Side-chain substitutions in a minibinder against a Spirochaetales mRNA interferase

A tryptophan on a β-strand marked the binding site on the target, an mRNA interferase from Spirochaetales. The binder was a helical protein of 93 residues. All structures and binding effects described here were computed rather than measured, however plausible they seem.

Target sequence: MMNGEIWWIDFQEPRGSAPAFVRPGIIVQNDELNNSEINTTIVIPITTNCRLADYKGNVFLDKSETKLLKDSVALCTQITTVDKQALLERNSRMSKNSLNEVYQEVFWSLGN

Starting binder sequence: SRRRALSGRTRRELRELRRRARNNPELRRAIRDVLRYGTLDDLIELLARSDIAVEAFFDIAEQLRDRGDGRRHREVMLVAIPAHREIQRRAAQ

Computed backbone of the complex, before any changes:
């Protein structure tokens, strides 16, 4: 897998408000780390609850760009680490412009 | 190869899909044939031939997730994801 790809990810059973179940997510970890022996990667979960698109820290994703069945929202405030084995199947790759928008919201979410 | 018989849980979800397809006689017949004679591969192929069928399976998985039924949710997703990938593959050159 590579930075900027959308994968189907098994987040497993709910633990509080953390991402759970099988959902798509955006790979945002640096490819030097992705290609290393480290067992983990860093992802942004995606939801079909498009009401969330209006909140700061969230990015609307058009289905034509994501190749998902529905319009969706990247939950950049829910950035998380997953085991590489939790990645089930590659769905698509984001455009540079959409990925840059996600990075801007991640940067803001981290206090910058 | 995926020549395994359909599980009882998968058959239940396929019957739900059939109820949703009440206005699509061709899809209802295809679902019936998969329920009678189908394997997991036949189900994936059935879903891959219809955006409506794949979408319905994702909707079913979402409802199961919302109810907290992670086991059935995962079973449905493991069928729906490869079917969707196949739709994407057929749409691309």
């Amino acid at each position: 897998m590579m930075n900027g790809e959308i994968w189907w990810i098994d987040f497993q059973e709910p633990r509080g408000s953390a991402p759970a179940f099988v959902r798509p997510g955006i790979i945002v970890q640096n490819d030097e780390l992705n290609n290393s022996e480290i067992n983990t990667t860093i992802v942004i979960p995606i939801t079909t609850n498009c009401r969330l698109a209006d909140y700061k820290g969230n990015v609307f994703l058009d289905k034509s760009e994501t190749k998902l069945l529905k319009d969706s929202v990247a939950l950049c405030t829910q950035i998380t680490t997953v085991d590489k084995q939790a990645l089930l199947e590659r769905n698509s790759r984001m455009s540079k412009n959409s990925l840059n928008e996600v990075y801007q919201e991640v940067f803001w979410s981290l206090g910058n | 190869s995926r020549r395994r018989a359909l599980s009882g849980r998968t058959r239940r979800e396929l019957r739900e899909l059939r109820r949703r397809a009440r206005n699509n006689p061709e899809l209802r017949r295809a679902i019936r044939d998969v329920l009678r004679y189908g394997t997991l591969d036949d189900l994936i192929e059935l879903l891959a031939r219809s955006d409506i069928a794949v979408e319905a399976f994702f909707d079913i998985a979402e409802q199961l997730r919302d109810r907290g039924d992670g086991r059935r949710h995962r079973e449905v997703m493991l069928v729906a994801i490869p079917a969707h990938r196949e739709i994407q593959r057929r749409a691309a050159q």

In the starting model, Phe58 on binder helix 4 and Met77 and Ile81 on helix 5 lay against that tryptophan, target Trp8. Salt bridges to target Asp10, Lys70 and Glu89 accompanied this hydrophobic cluster. Each candidate was made from, and compared with, the best design so far, called the working design.

1. H73Y replaced a helix 5 histidine that lay against target Phe21 and Val22 and hydrogen-bonded to the Val22 backbone. Predicted binding was greatly reduced, and the starting design stayed. No reliable binding geometry emerged; the longer tyrosine probably could not reproduce the histidine's backbone bond.

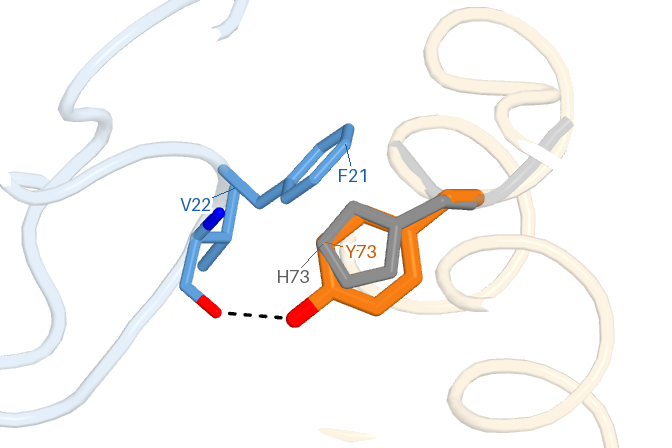
H73Y beside target Phe21 and Val22, with the old side chain gray, the new one orange and target residues blue. Each close-up shows one of several predicted models, with close polar atoms joined by dashes; the text counts only contacts that most of the models share.

2. G70Q/H84R altered two helix 5 positions: Gly70 only grazed target Phe21, while His84 rested on target Leu69. The pair was predicted to improve binding and entered the working design. Gln70 now met target Gln12, Glu13 and Phe21, while Arg84 lay along target Leu68 and Leu69 and hydrogen-bonded to the Lys67 backbone. Either longer side chain could have helped by reaching further over the target's loops.

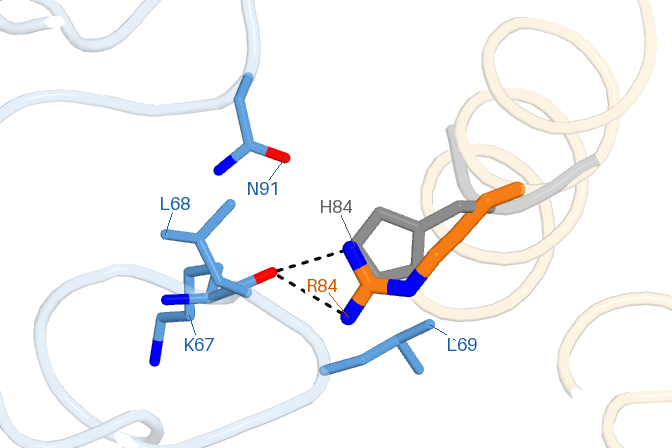
H84R with target Lys67, Leu68, Leu69 and Asn91.

3. M77W exchanged the binder methionine touching target Trp8 and Val22. Predicted affinity decreased sharply, so methionine was retained. The binder could not be placed with confidence, suggesting that a rigid indole did not fit where a slender, flexible chain had.

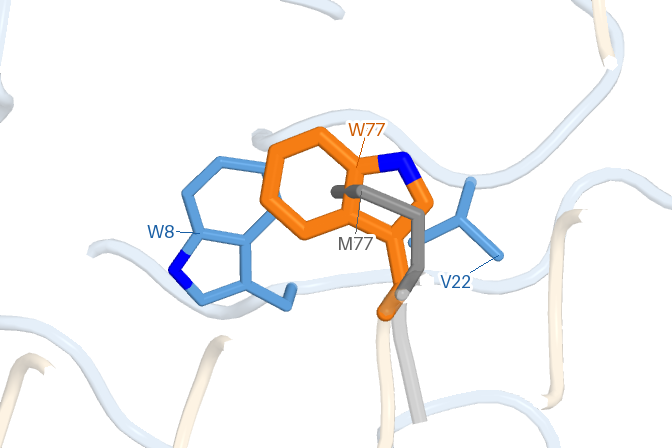
M77W with target Trp8 and Val22.

4. R85G removed a helix 5 arginine that lay against target Glu89 and formed a salt bridge with it. Predicted binding was essentially unchanged, and the substitution was not adopted. Gly85 hardly reached the glutamate, but binder Arg89, one helical turn away, took up the salt bridge and may have compensated.

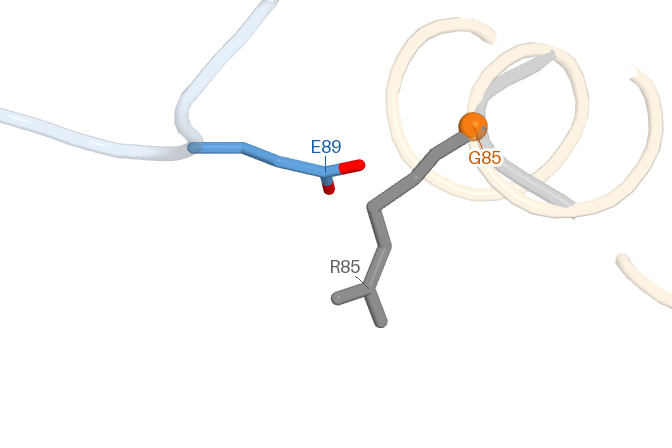
R85G with target Glu89.

5. Q70G/R84N changed the binder glutamine contacting target Gln12, Glu13 and Phe21, and the arginine on the target's Lys67–Leu69 loop. Predicted binding was reduced, and the working design stood. Gly70 only brushed Glu13 and Phe21, while Asn84 lacked the backbone bond and scarcely reached Leu69. Shortening either side chain could have been responsible.

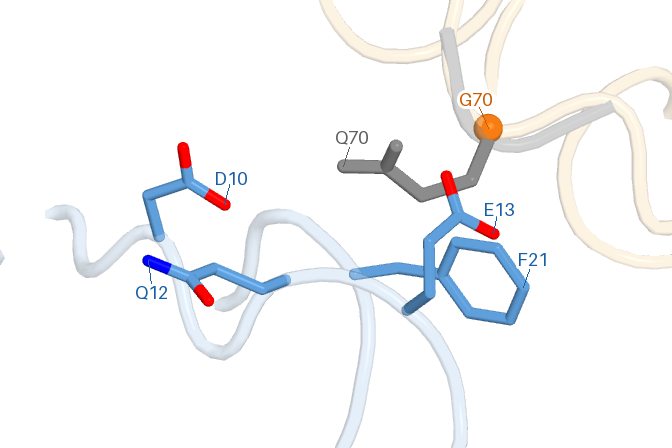
Q70G with target Asp10, Gln12, Glu13 and Phe21.

6. Q88R replaced a helix 5 glutamine hydrogen-bonded to the backbone of target Lys67. Predicted affinity increased, and the substitution was carried forward. Arg88 lay against Lys67 and hydrogen-bonded to both the backbone and the side chain of target Asn91. Its length and multiple hydrogen-bond donors probably let it span the loop and the strand.

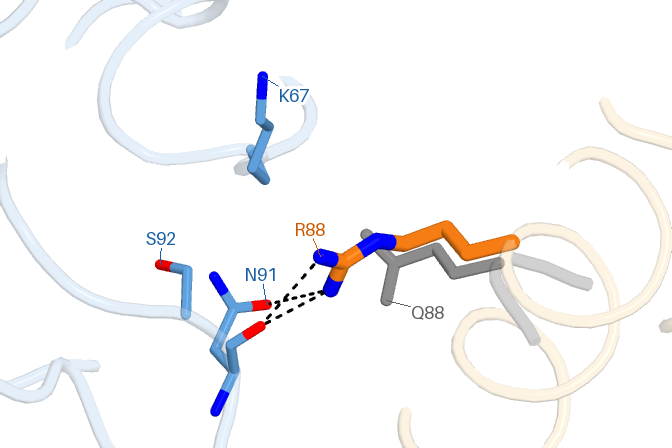
Q88R with target Lys67, Asn91 and Ser92.

7. Q70G/R84H put the starting residues back where the binder met target Gln12, Glu13 and Phe21 and the Lys67–Leu69 loop. This was predicted to impair binding and was dropped. His84 touched Leu68 and Leu69 without bonding to the Lys67 backbone, and Gly70 made only marginal contact. The result supported the pair from candidate 2 without separating their contributions.

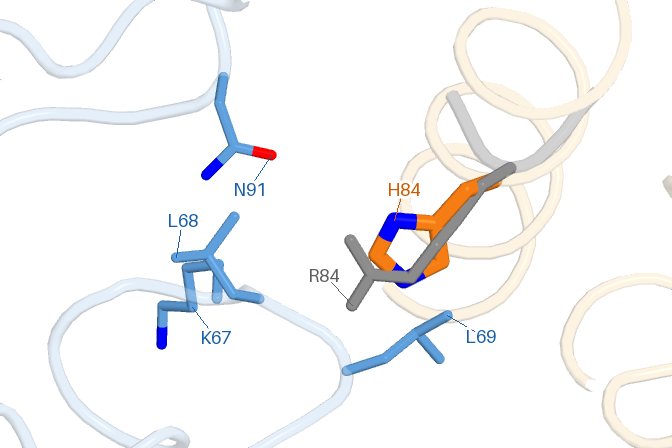
R84H with target Lys67, Leu68, Leu69 and Asn91.

8. I81F substituted the binder isoleucine seated against target Trp8 and Glu89. Predicted affinity decreased steeply, and isoleucine stayed. The model gave no dependable arrangement of the complex, possibly because the phenyl ring was too bulky for the space beside Trp8.

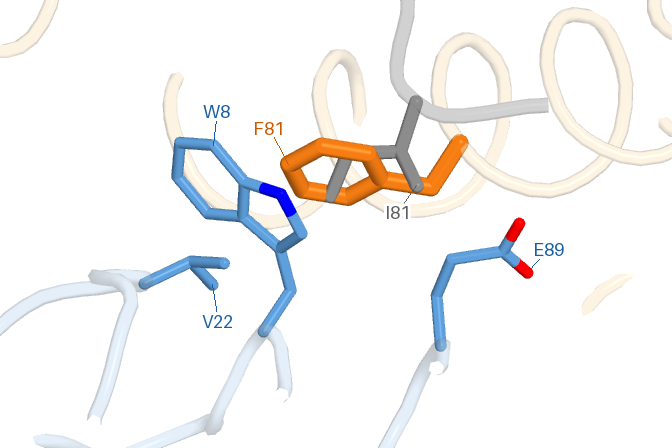
I81F with target Trp8, Val22 and Glu89.

9. H73Y was applied to the updated working design, where His73 still touched target Phe21 and bonded to the Val22 backbone. Predicted binding was again greatly reduced, and the candidate was discarded. Its placement was uncertain, so the contacts gained at binder positions 70, 84 and 88 apparently could not offset the change.

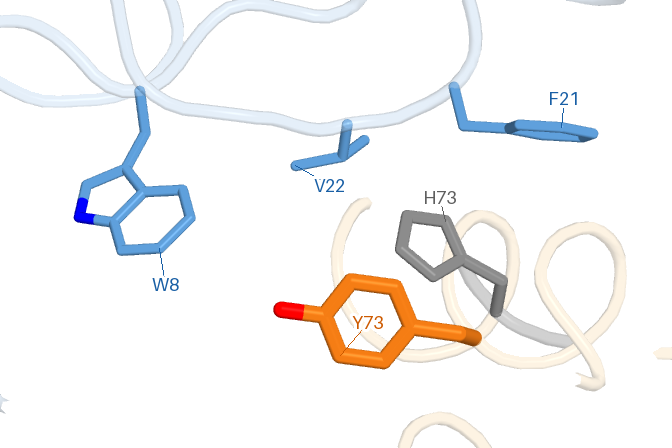
H73Y with target Trp8, Phe21 and Val22.

10. I81P put proline in place of the isoleucine contacting target Trp8 and Glu89. It was predicted to impair binding severely and was not kept. No trustworthy bound structure resulted. Proline lacks the amide hydrogen used in helical hydrogen bonding and may have distorted helix 5, besides removing the isoleucine's packing.

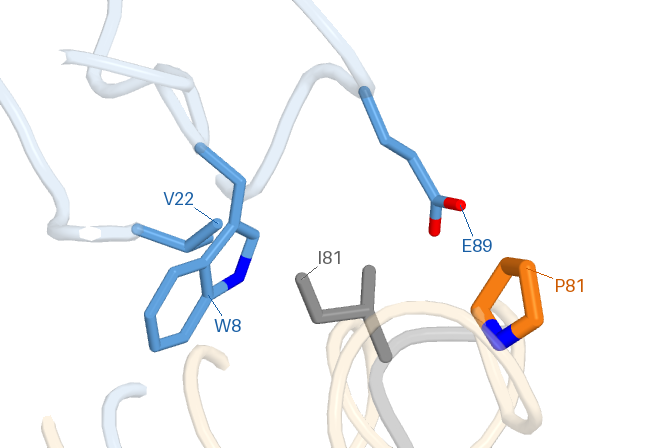
I81P laid onto the earlier design's pose, with target Trp8, Val22 and Glu89.

11. T10I changed a helix 1 threonine that had no persistent contact with the target. Predicted binding was improved, and Ile10 joined the working design. The isoleucine made no lasting contact either, so the interface contacts did not explain the gain.

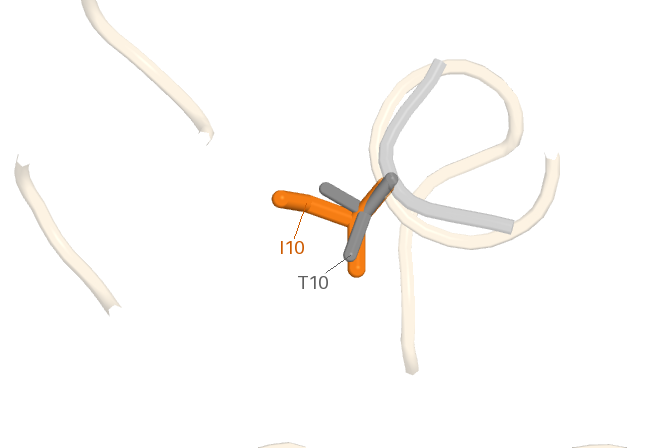
T10I, with no target residue near enough to be drawn.

12. R84K exchanged the binder arginine that lay along target Leu68 and Leu69 and bonded to the Lys67 backbone. Predicted affinity decreased, and arginine was retained. Lys84 only skimmed Leu69, although binder Glu62 gained a hydrogen bond to target Thr48. Because the charge was preserved, this single substitution pointed to the reach and hydrogen bonding of arginine's guanidinium group.

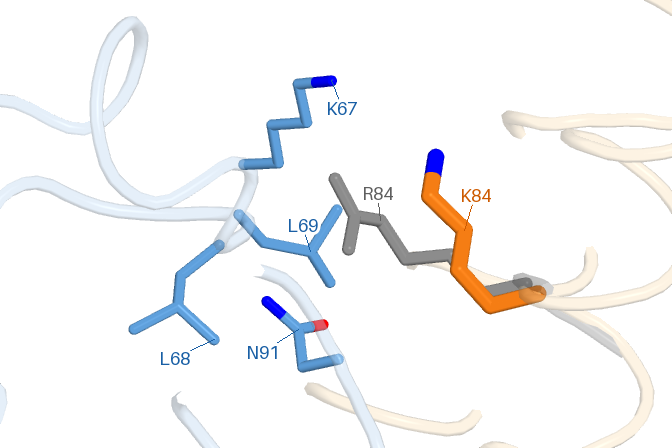
R84K with target Lys67, Leu68, Leu69 and Asn91.

13. I81F was made with Ile10 now present, again replacing the isoleucine against target Trp8 and Glu89. Predicted binding was strongly reduced, leaving the working design as it was. The binder's position was once more unresolved, consistent with a poor fit for the ring.

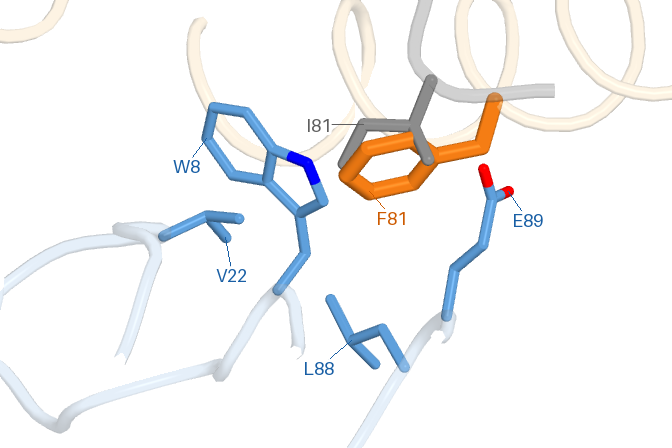
I81F with target Trp8, Val22, Leu88 and Glu89.

14. I52A/I81F changed a helix 4 isoleucine without stable target contact and the isoleucine touching target Trp8 and Glu89. A large decrease in predicted affinity followed, and neither was kept. Here Phe81 was modelled against target Trp8, Leu88 and Glu89. Binder Arg84 gained a hydrogen bond to target Asn91, but binder Leu78, Arg84 and Arg85 lost their packing on target Leu88, Leu68 and Glu89, respectively. The ring may have displaced its neighbours, and I81F alone had already produced large predicted losses.

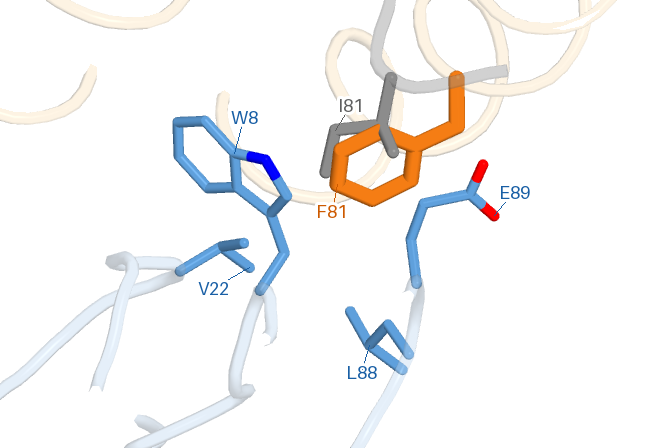
I81F, from I52A/I81F, with target Trp8, Val22, Leu88 and Glu89.

15. I52A/H73Y combined the same helix 4 substitution with replacement of the histidine on target Phe21 and Val22. The combination was predicted to impair binding greatly and was set aside. As in both earlier Tyr73 candidates, the complex could not be modelled reliably, making tyrosine the likely cause.

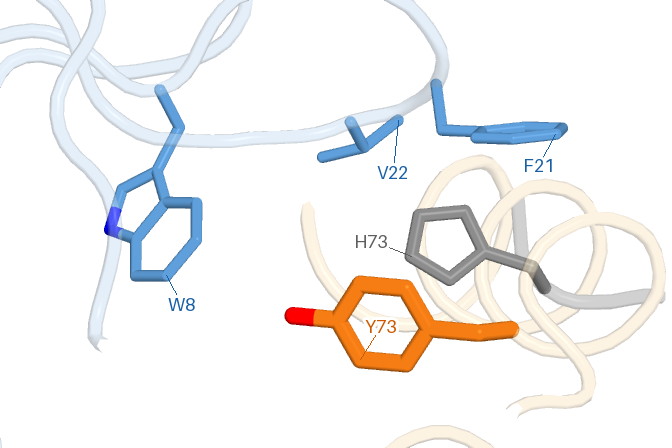
H73Y, from I52A/H73Y, with target Trp8, Phe21 and Val22.

16. R18Y/F58W replaced a helix 1 arginine lacking sustained target contact and the helix 4 phenylalanine resting on target Trp8 and Leu69. Predicted binding was reduced, and the pair was not adopted. Tyr18 made no regular contact and Trp58 kept both partners, but binder Glu55 no longer lay against Leu69. The larger ring may have disturbed local packing, although an effect of R18Y could not be excluded.

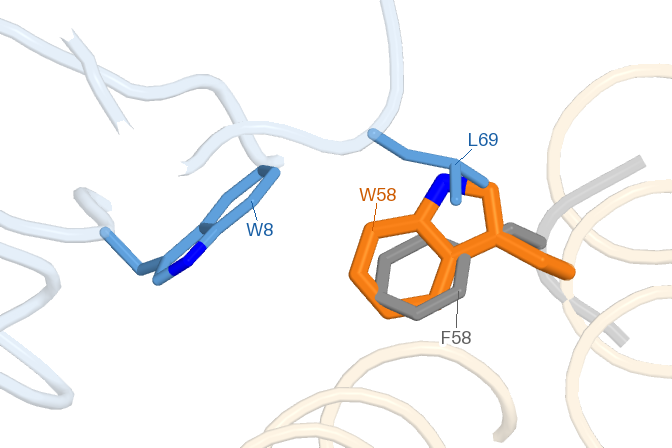
F58W with target Trp8 and Leu69.

The best design overall was candidate 11, carrying T10I/G70Q/H84R/Q88R. Its predicted binding was greatly improved over the start, and its interface was modelled with confidence.

Final binder sequence: SRRRALSGRIRRELRELRRRARNNPELRRAIRDVLRYGTLDDLIELLARSDIAVEAFFDIAEQLRDRGDQRRHREVMLVAIPARREIRRRAAQ

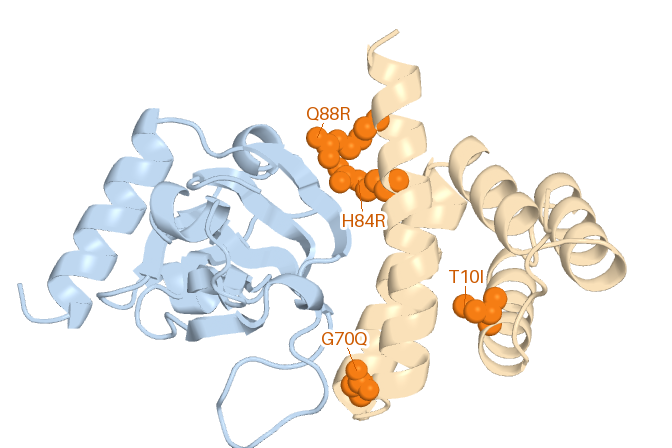
The final complex, with the target pale blue, the binder pale orange and side chains that differ from the start as orange spheres.

The predictions favored a binder that covered target Trp8 with the hydrophobic side chains of Phe58, Met77 and Ile81, while His73 bonded to the target's Val22 backbone. Around this core they favored long polar side chains: Arg84 on the target's Lys67–Leu69 loop, Arg88 reaching target Asn91, and possibly Gln70 near target Phe21, though it was never tested alone. Binder Glu62, Arg74 and Arg85 paired with target Lys70, Asp10 and Glu89, respectively, but Arg85 appeared dispensable with binder Arg89 nearby. Ile10 was preferred for reasons the contacts did not reveal. The predictions argued most strongly against tyrosine at binder position 73, tryptophan at 77, and phenylalanine or proline at 81, and also against treating lysine as a stand-in for arginine at 84.